# Side-chain substitutions in a minibinder against heme oxygenase

The target was a heme oxygenase from Sphingopyxis, a member of an enzyme family known for breaking down heme.

Target sequence: MTIASFRTALRAHTSDRHARLDSAVGLFDTAEQYGAYLDASYRFRKATEWALRDFAGWSVAPLAGLIGDDLADLGRGVPAATGLPPPPDDAFALGMAYVLEGSALGARLLERRAAGLGFDERHGARHLAAQISDKRRWPDFLARLEAVQPGARDDVIAGAASTFDFALDIYAGEPA

The binder was a 63-residue miniprotein.

Starting binder sequence: MSQKEIVEFLIEELEKIGKKHPEKRKEAQKLIDYLKKLLESGFINSDQLNKIYDEFQDKYWDQ

Backbone model:
């Protein structure tokens, strides 16, 4: 029997949600579809980053403001964001951070697609460039994740699952 | 993005890494070959995708 790292266990518990979220995010072929992606991404990042604002255990990448700037480049207003309650504890908060920090691989693919539409780090795709730029964030986050006490692991999983579900509501839901 | 689109993207990235880092080319090609077999099968499950994510992040993310 192999004792899996907490990273492996967390991914296994959330892998179906992750796959559903990747599908719901989709890809974009037009500027209009990209604008819808920005709208959803702003609503997701604004709510989650705000909910985590007092979490001292990990400082998530601050993307919401950059997505707002990208929306402005496309001539779009920022959407209203659904509020989230603060996480009930630090373990739940770390689970939320897992979802936010673990999206960088998908962001590389999305950045390539946005570049095909003419958007880049100077116009329309600042948030994607920022999301993939700091290669130390994910290894450092994984080290923090492995330090979680066994008794707190279920609460981390709950935070991650809740955040994937919130993202699914936004990306798979009807456009605002 | 579908799991298929993610796997296709990973193949392209691994090809770029092998060109940029010749010392990693043989190992990267093994993963490329595995990913191509997954595409040919037409079926990627959560365990397979989880393994793919782990290997790419551990070995290639910052290359």
């Amino acid at each position: 029997m192999t004792i899996a790292s907490f990273r492996t266990a967390l991914r296994a518990h959330t892998s179906d949600r992750h796959a559903r979220l990747d599908s719901a995010v989709g890809l974009f072929d037009t500027a209009e579809q990209y604008g819808a992606y920005l709208d959803a991404s702003y609503r997701f990042r604004k709510a989650t980053e705000w909910a985590l604002r007092d979490f001292a255990g990990w400082s998530v990448a601050p993307l919401a403001g950059l997505i707002g700037d990208d929306l402005a480049d496309l001539g779009r207003g920022v959407p209203a964001a659904t509020g989230l309650p603060p996480p009930p504890d630090d373990a739940f908060a770390l689970g939320m951070a897992y979802v936010l920090e673990g999206s960088a691989l998908g962001a590389r693919l999305l950045e390539r697609r946005a570049a095909g539409l003419g958007f880049d780090e100077r116009h329309g795709a600042r948030h994607l460039a920022a999301q993939i730029s700091d290669k130390r964030r994910w290894p450092d986050f994984l080290a923090r994740l492995e330090a979680v006490q066994p008794g707190a692991r279920d609460d981390v999983i709950a935070g991650a699952a809740s955040t994937f579900d919130f993202a699914l509501d936004i990306y798979a839901g009807e456009p605002a | 993005m579908s799991q298929k689109e993610i796997v296709e993207f990973l193949i392209e990235e691994l090809e770029k890494i092998g060109k940029k880092h010749p010392e990693k080319r043989k190992e990267a090609q093994k993963l490329i070959d595995y990913l191509k077999k997954l595409l040919e099968s037409g079926f990627i499950n959560s365990d397979q995708l989880n393994k793919i994510y782990d290997e790419f992040q551990d070995k290639y993310w910052d290359q």

The site was mostly helical, taking in the target segments R7 to L27 and G102 to R112, along with several residues between I132 and L142. The binder faced it with its N-terminus, first and third helices, and C-terminal tail.

Nothing was measured in a lab: every structure and outcome was computed. Each mutant was built on and compared with the template, meaning the best design up to that point.

## D54F

Due to D54F, the predicted interaction was undermined. D54, on the binder's third helix, had formed salt bridges with target R7 and R11. The mutant could not be placed reliably on the target, probably because an uncharged ring could not replace a carboxylate between the arginines.

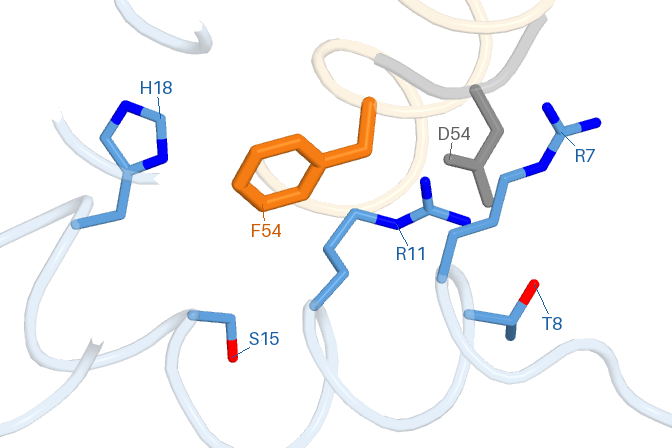
D54F near target R7, R11 and H18, with the old side chain in gray, the new one in orange and target residues in blue. These views use one predicted model apiece and draw its polar contacts as dashes; the discussion ignores those that don't recur across predictions.

## L10Y

For predicted binding, L10Y was harmful. L10, on the binder's first helix, had rested against target L105, a simple pairing of nonpolar side chains. The mutant's position was uncertain; tyrosine may have been too bulky or too polar for that spot.

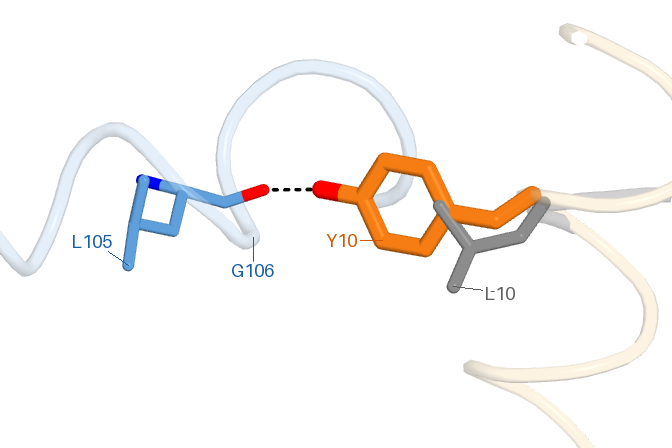
L10Y beside target L105 and G106.

## Q57K

With Q57K in the binder, affinity was expected to fall. Q57, on the third helix, had hydrogen-bonded to target W138 and lain against it. No dependable complex emerged with lysine, whose positive charge plausibly suited neither that contact nor the nearby target R7 and R11.

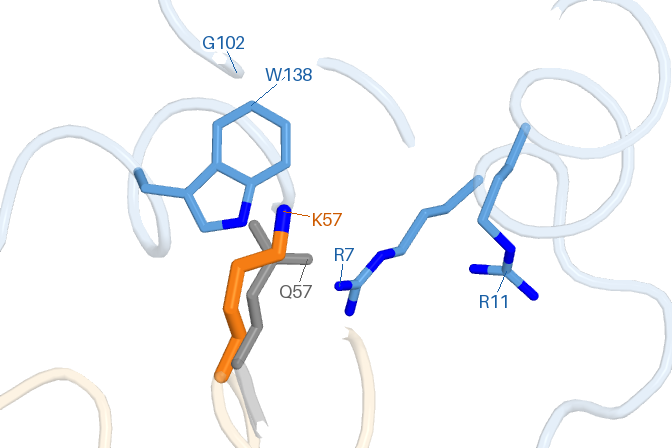
Q57K among target R7, R11, G102 and W138.

## M1F+I6K+E13R

The M1F+I6K+E13R mutant was predicted to bind less tightly than the template, and its placement was unresolved. Binder M1 had made backbone hydrogen bonds to target D22 and G26 while nestling among target L27, G106, L109 and L110. On the first helix, I6 had touched target D22, and E13 had paired with target R112. Reversing that last charge could have caused repulsion, but the substitutions could not be judged separately.

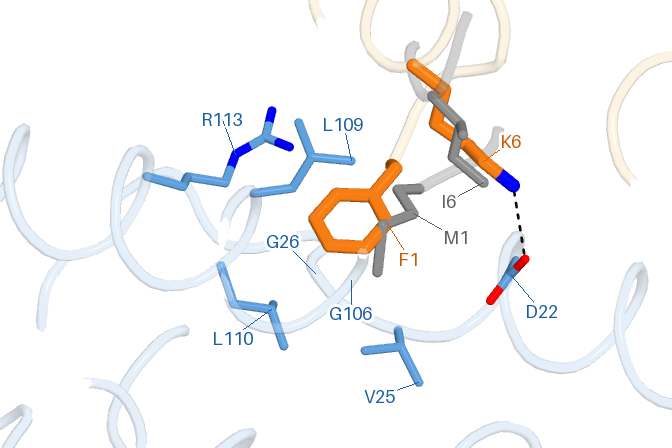
M1F and I6K near target D22, G26, L109 and L110.

## E5Y+I6Y+E12V

The binder was altered by E5Y+I6Y+E12V, and its modelled grip loosened. Along the first helix, E5 had leaned on target L27, I6 had met target D22, and E12 had formed a salt bridge with target R112. No clear binding mode remained. Crowding by the tyrosines and loss of the acid were both possible causes.

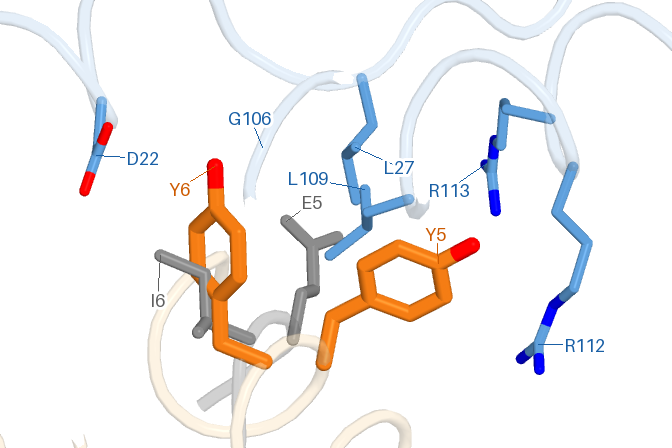
E5Y and I6Y near target D22, L27 and L109.

## F9Q+Y53T+W61M

F9Q+Y53T+W61M was expected to weaken the complex greatly. Binder F9 had lain against target R108, L109 and R112, Y53 against target H18 and L105, and the tail's W61 against target A104, L105 and R108. Aromatic rings offer broad surfaces to leucines and to the hydrocarbon stems of arginines. Removing them together probably cost too much packing, and the mutant found no convincing fit.

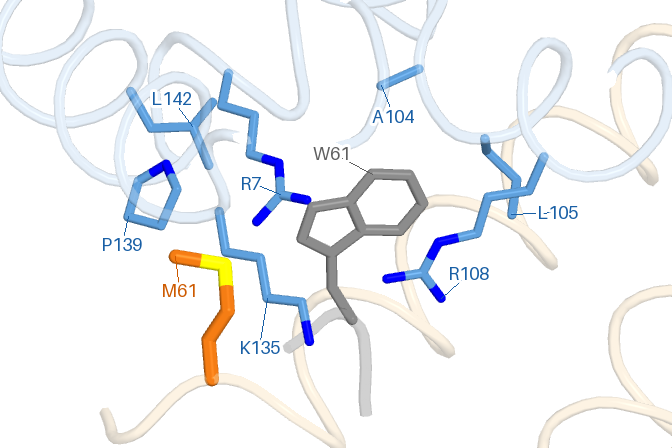
W61M, laid onto the template's pose, near target A104, L105 and R108.

## N50W

The predicted interaction was essentially undisturbed by N50W, and the template stayed. On the binder's third helix, N50 had touched target R11. Tryptophan kept that contact and reached target H18, adding packing and a hydrogen bond. Elsewhere, binder S46 traded its hydrogen bond to target D16 for one to the backbone of target S15, while binder M1 and Y53 lost packing against target D22 and H18, respectively. The gains and losses apparently cancelled.

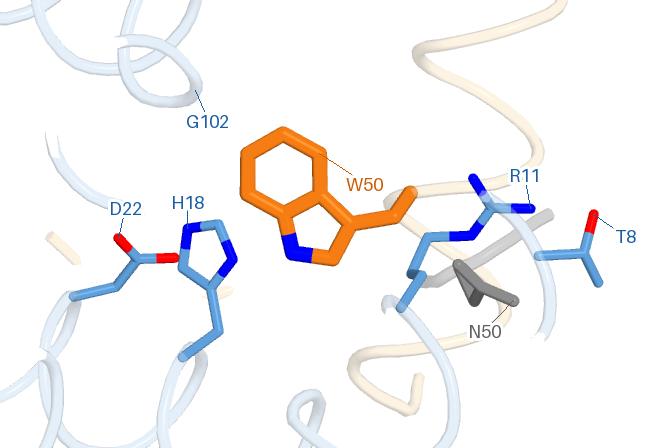
N50W near target R11, H18 and D22.

## F9L+L10V+E12D

F9L+L10V+E12D was harmful to computed binding, leaving the arrangement of the complex in doubt. Binder F9 had covered target R108, L109 and R112, L10 had met target L105, and E12 had paired with target R112. Each replacement was chemically similar but smaller, suggesting that reach mattered somewhere along this face of the first helix.

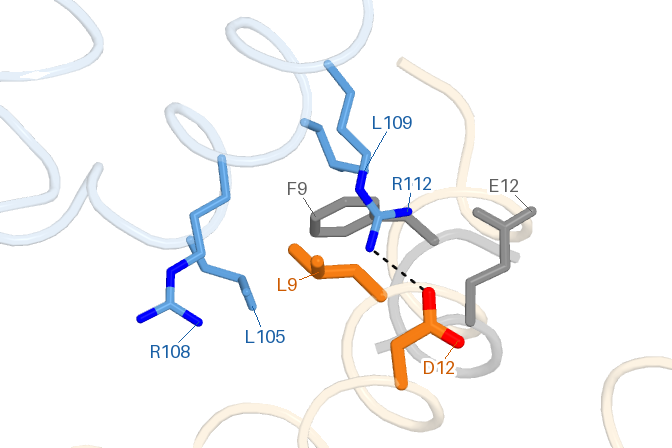
F9L and E12D facing target L105, R108, L109 and R112.

## F9W+Y53S+F56Q

In a binder carrying F9W+Y53S+F56Q, predicted affinity fell steeply. Binder Y53 and F56, both on the third helix, had covered target L105, and small or polar replacements would shield a leucine poorly. F9W also enlarged the ring facing target R108, L109 and R112. With no trustworthy model of the complex, these possible costs could not be separated.

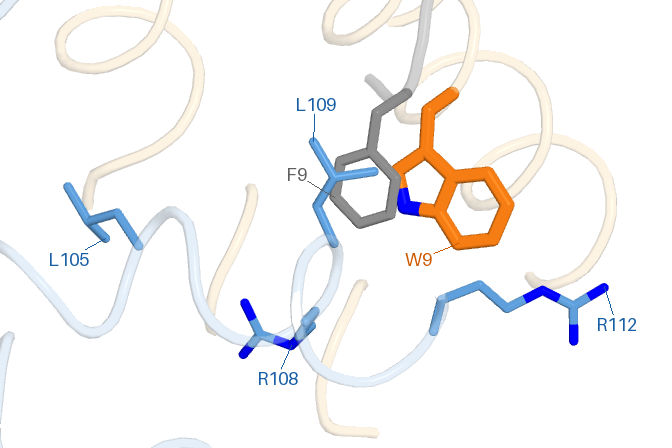
F9W beside target L105, R108, L109 and R112.

## N50F

The N50F mutant was predicted to bind more tightly and became the template. Where asparagine had touched only target R11, phenylalanine spread across target R11, S15, H18 and A19. Binder D47 also gained contact with target A12, and W61 with target I132, although binder Y53 drew away from target H18 and Q57 lost packing on target W138. Since tryptophan had brought no net gain, this patch seemed to favor a compact, nonpolar ring over sheer bulk.

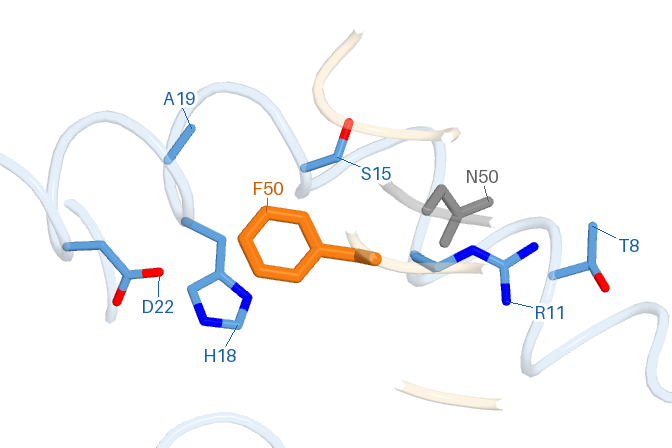
N50F against target R11, S15, H18 and A19.

## M1K+F9W+D47M

M1K+F9W+D47M sharply loosened the binder's modelled hold, and no credible pose was found. M1K put a charge where methionine had sat among target L27, L109 and L110. D47M removed a third-helix salt bridge to target R11. F9W, at the position facing target L105, R108, L109 and R112, had now appeared in two badly weakened mutants, though never alone.

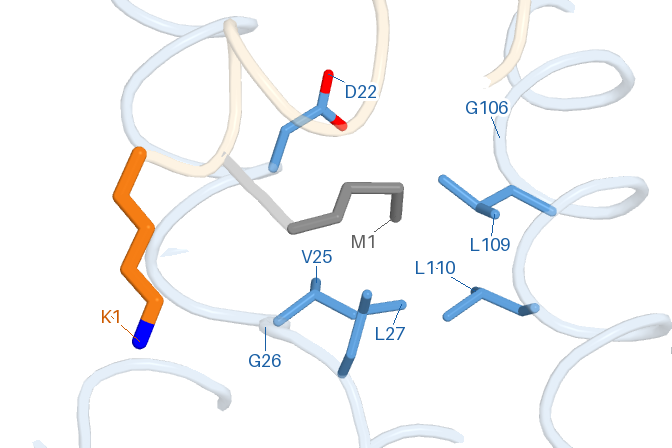
M1K, laid onto the template's pose, near target D22, L27, L109 and L110.

## Q3K+E5D+D47E

Q3K+E5D+D47E was expected to strengthen the complex, and all three substitutions were carried forward. Binder position 3 only grazed target A19 before and after. D5 settled against target L27, which E5 had merely brushed in the template. Binder E47 kept the contact with target A12 but lacked the salt bridge that D47 had made with target R11. These modest shifts did not explain the gain.

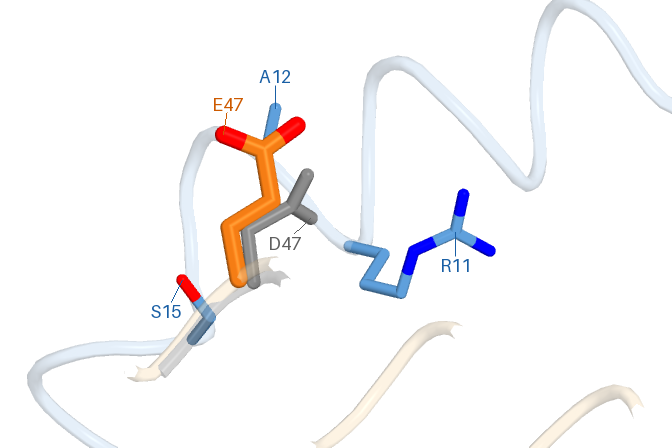
D47E near target R11, A12 and S15.

## D5Y+L10Y+D54L

Due to D5Y+L10Y+D54L, the computed interaction was severely undermined, and the binder could not be positioned with confidence. Tyrosines replaced binder D5, against target L27, and L10, against target L105, while D54L removed the acid bridging target R7 and R11. The result agreed with the earlier losses from L10Y and D54F, but said little about D5Y itself.

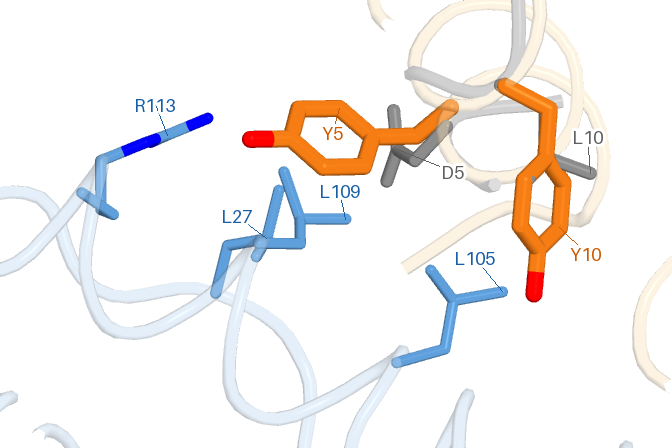
D5Y and L10Y, laid onto the template's pose, near target L27, L105 and L109.

## M1L

For predicted binding, M1L was detrimental. Binder M1 had made backbone hydrogen bonds with target D22, S23 and G26; leucine made them with target D22 and V25. It still lay against target G106, L109 and L110, but exchanged contact with target L27 for R113. Binder D5 likewise left target L27 for a salt bridge with R113, and binder F56 lost target L105. Methionine's flexible, unbranched chain probably seated the N-terminus better than branched leucine did.

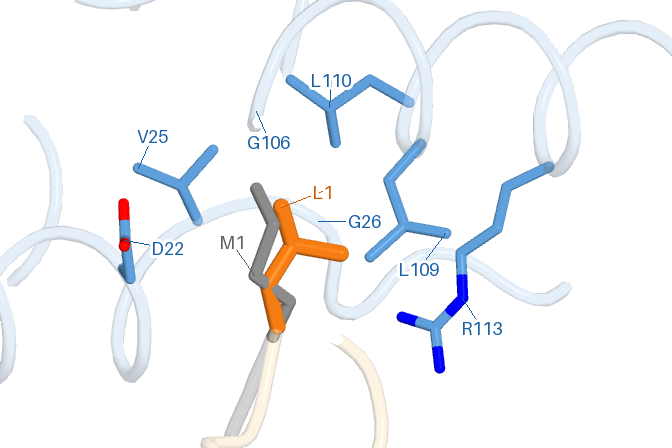
M1L among target D22, V25, G106, L109, L110 and R113.

## E13K+E47D+D58N

With E13K+E47D+D58N, affinity was expected to drop a long way, and the bound geometry was unclear. Binder E13 had formed salt bridges with target R108 and R112, and D58, on the third helix, with target R7. Reversing one charge and neutralizing the other probably spoiled the match to this basic surface. E47D, next to target A12, only restored an earlier residue.

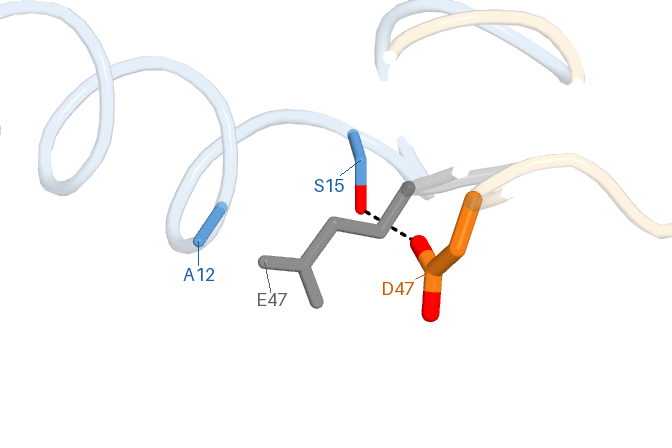
E47D beside target A12 and S15.

## Y53R

The Y53R mutant was predicted to bind more tightly than the template, and replaced it. Binder Y53 had rested on target L105 and hydrogen-bonded to its backbone. Arginine instead formed a salt bridge with target D22, which apparently outweighed those losses and that of binder W61's contact with target I132. Threonine and serine, tried here only in weakened combinations, had offered neither tyrosine's surface nor arginine's reach and charge.

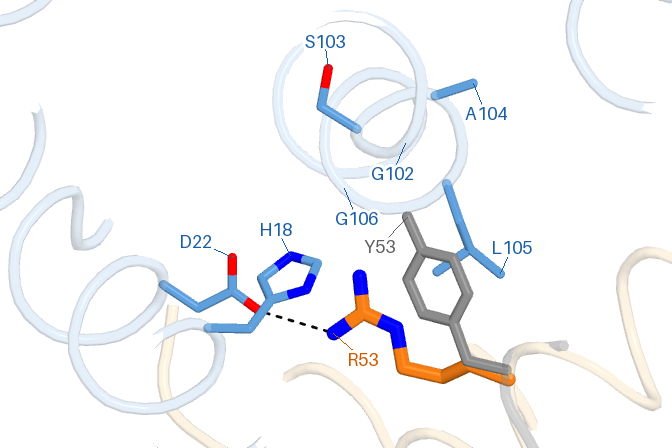
Y53R near target H18, D22 and L105.

## L35A+E40K+Q57M

The binder was altered by L35A+E40K+Q57M, which tightened its modelled grip and gave a new template. Positions 35 and 40, on the binder's second helix, made no lasting target contact before or after. Q57 had touched target W138, whereas methionine lay against both W138 and L105. Binder W61 regained target I132 and D62 paired with target R136, while binder E47 and K51 lost contact with target A12 and R11, respectively. An uncharged, greasy side chain plausibly suited position 57 as lysine had not, although Q57M was never tested alone.

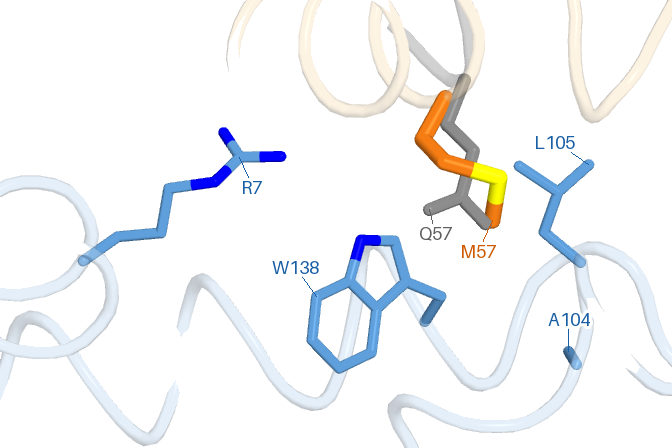
Q57M near target R7, A104, L105 and W138.

## D58N

D58N was expected to weaken the complex. Binder D58 had formed a salt bridge with target R7, but asparagine kept no stable target contact, and binder D54 also lost its packing against that arginine. Because asparagine is nearly the same size as aspartate, the missing charge was the likely cause.

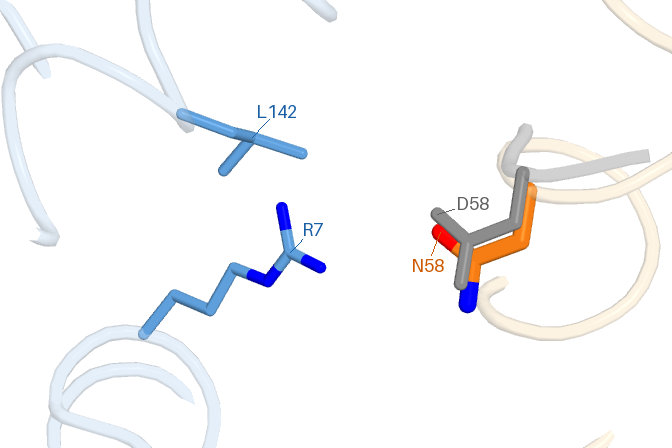
D58N near target R7 and L142.

## What the predictions favored

The best design combined Q3K+E5D+L35A+E40K+D47E+N50F+Y53R+Q57M. It was predicted to bind far better than the starting binder, with a confidently modelled interface.

Final binder sequence: MSKKDIVEFLIEELEKIGKKHPEKRKEAQKLIDYAKKLLKSGFINSEQLFKIRDEFMDKYWDQ

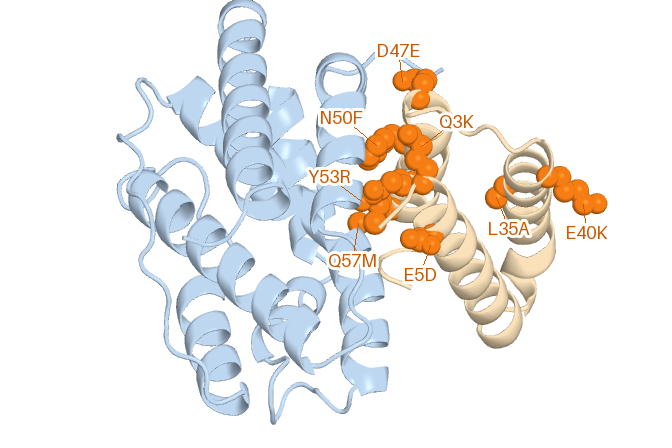
The final complex, with the target in pale blue, the binder in pale orange and side chains that differ from the start as orange spheres.

The predictions favored a nonpolar center around target L105, L109 and W138, supplied by binder F9, L10, F56, M57 and W61. Of these, only L10 was shown by a lone substitution to be preferred over an alternative; support for the others came from contacts and combined changes. Methionine was favored at binder position 1, beside target L27, L109 and L110, and phenylalanine at position 50, across target R11, S15, H18 and A19.

Around that center, the models favored complementary charges. Binder D54 and D58 served target R7, with D54 also reaching target R11. Less directly tested, binder E12 and E13 faced the target's R108 and R112 patch, and D62 met target R136. Binder position 53 did best with arginine, whose long, positive side chain reached target D22.

The changes to avoid, on these predictions, were removing the acids at binder positions 54 and 58, or placing tyrosine at 10, lysine at 57 or leucine at 1. Combinations that stripped away several aromatic rings or reversed the charge of binder E13 were also disfavored.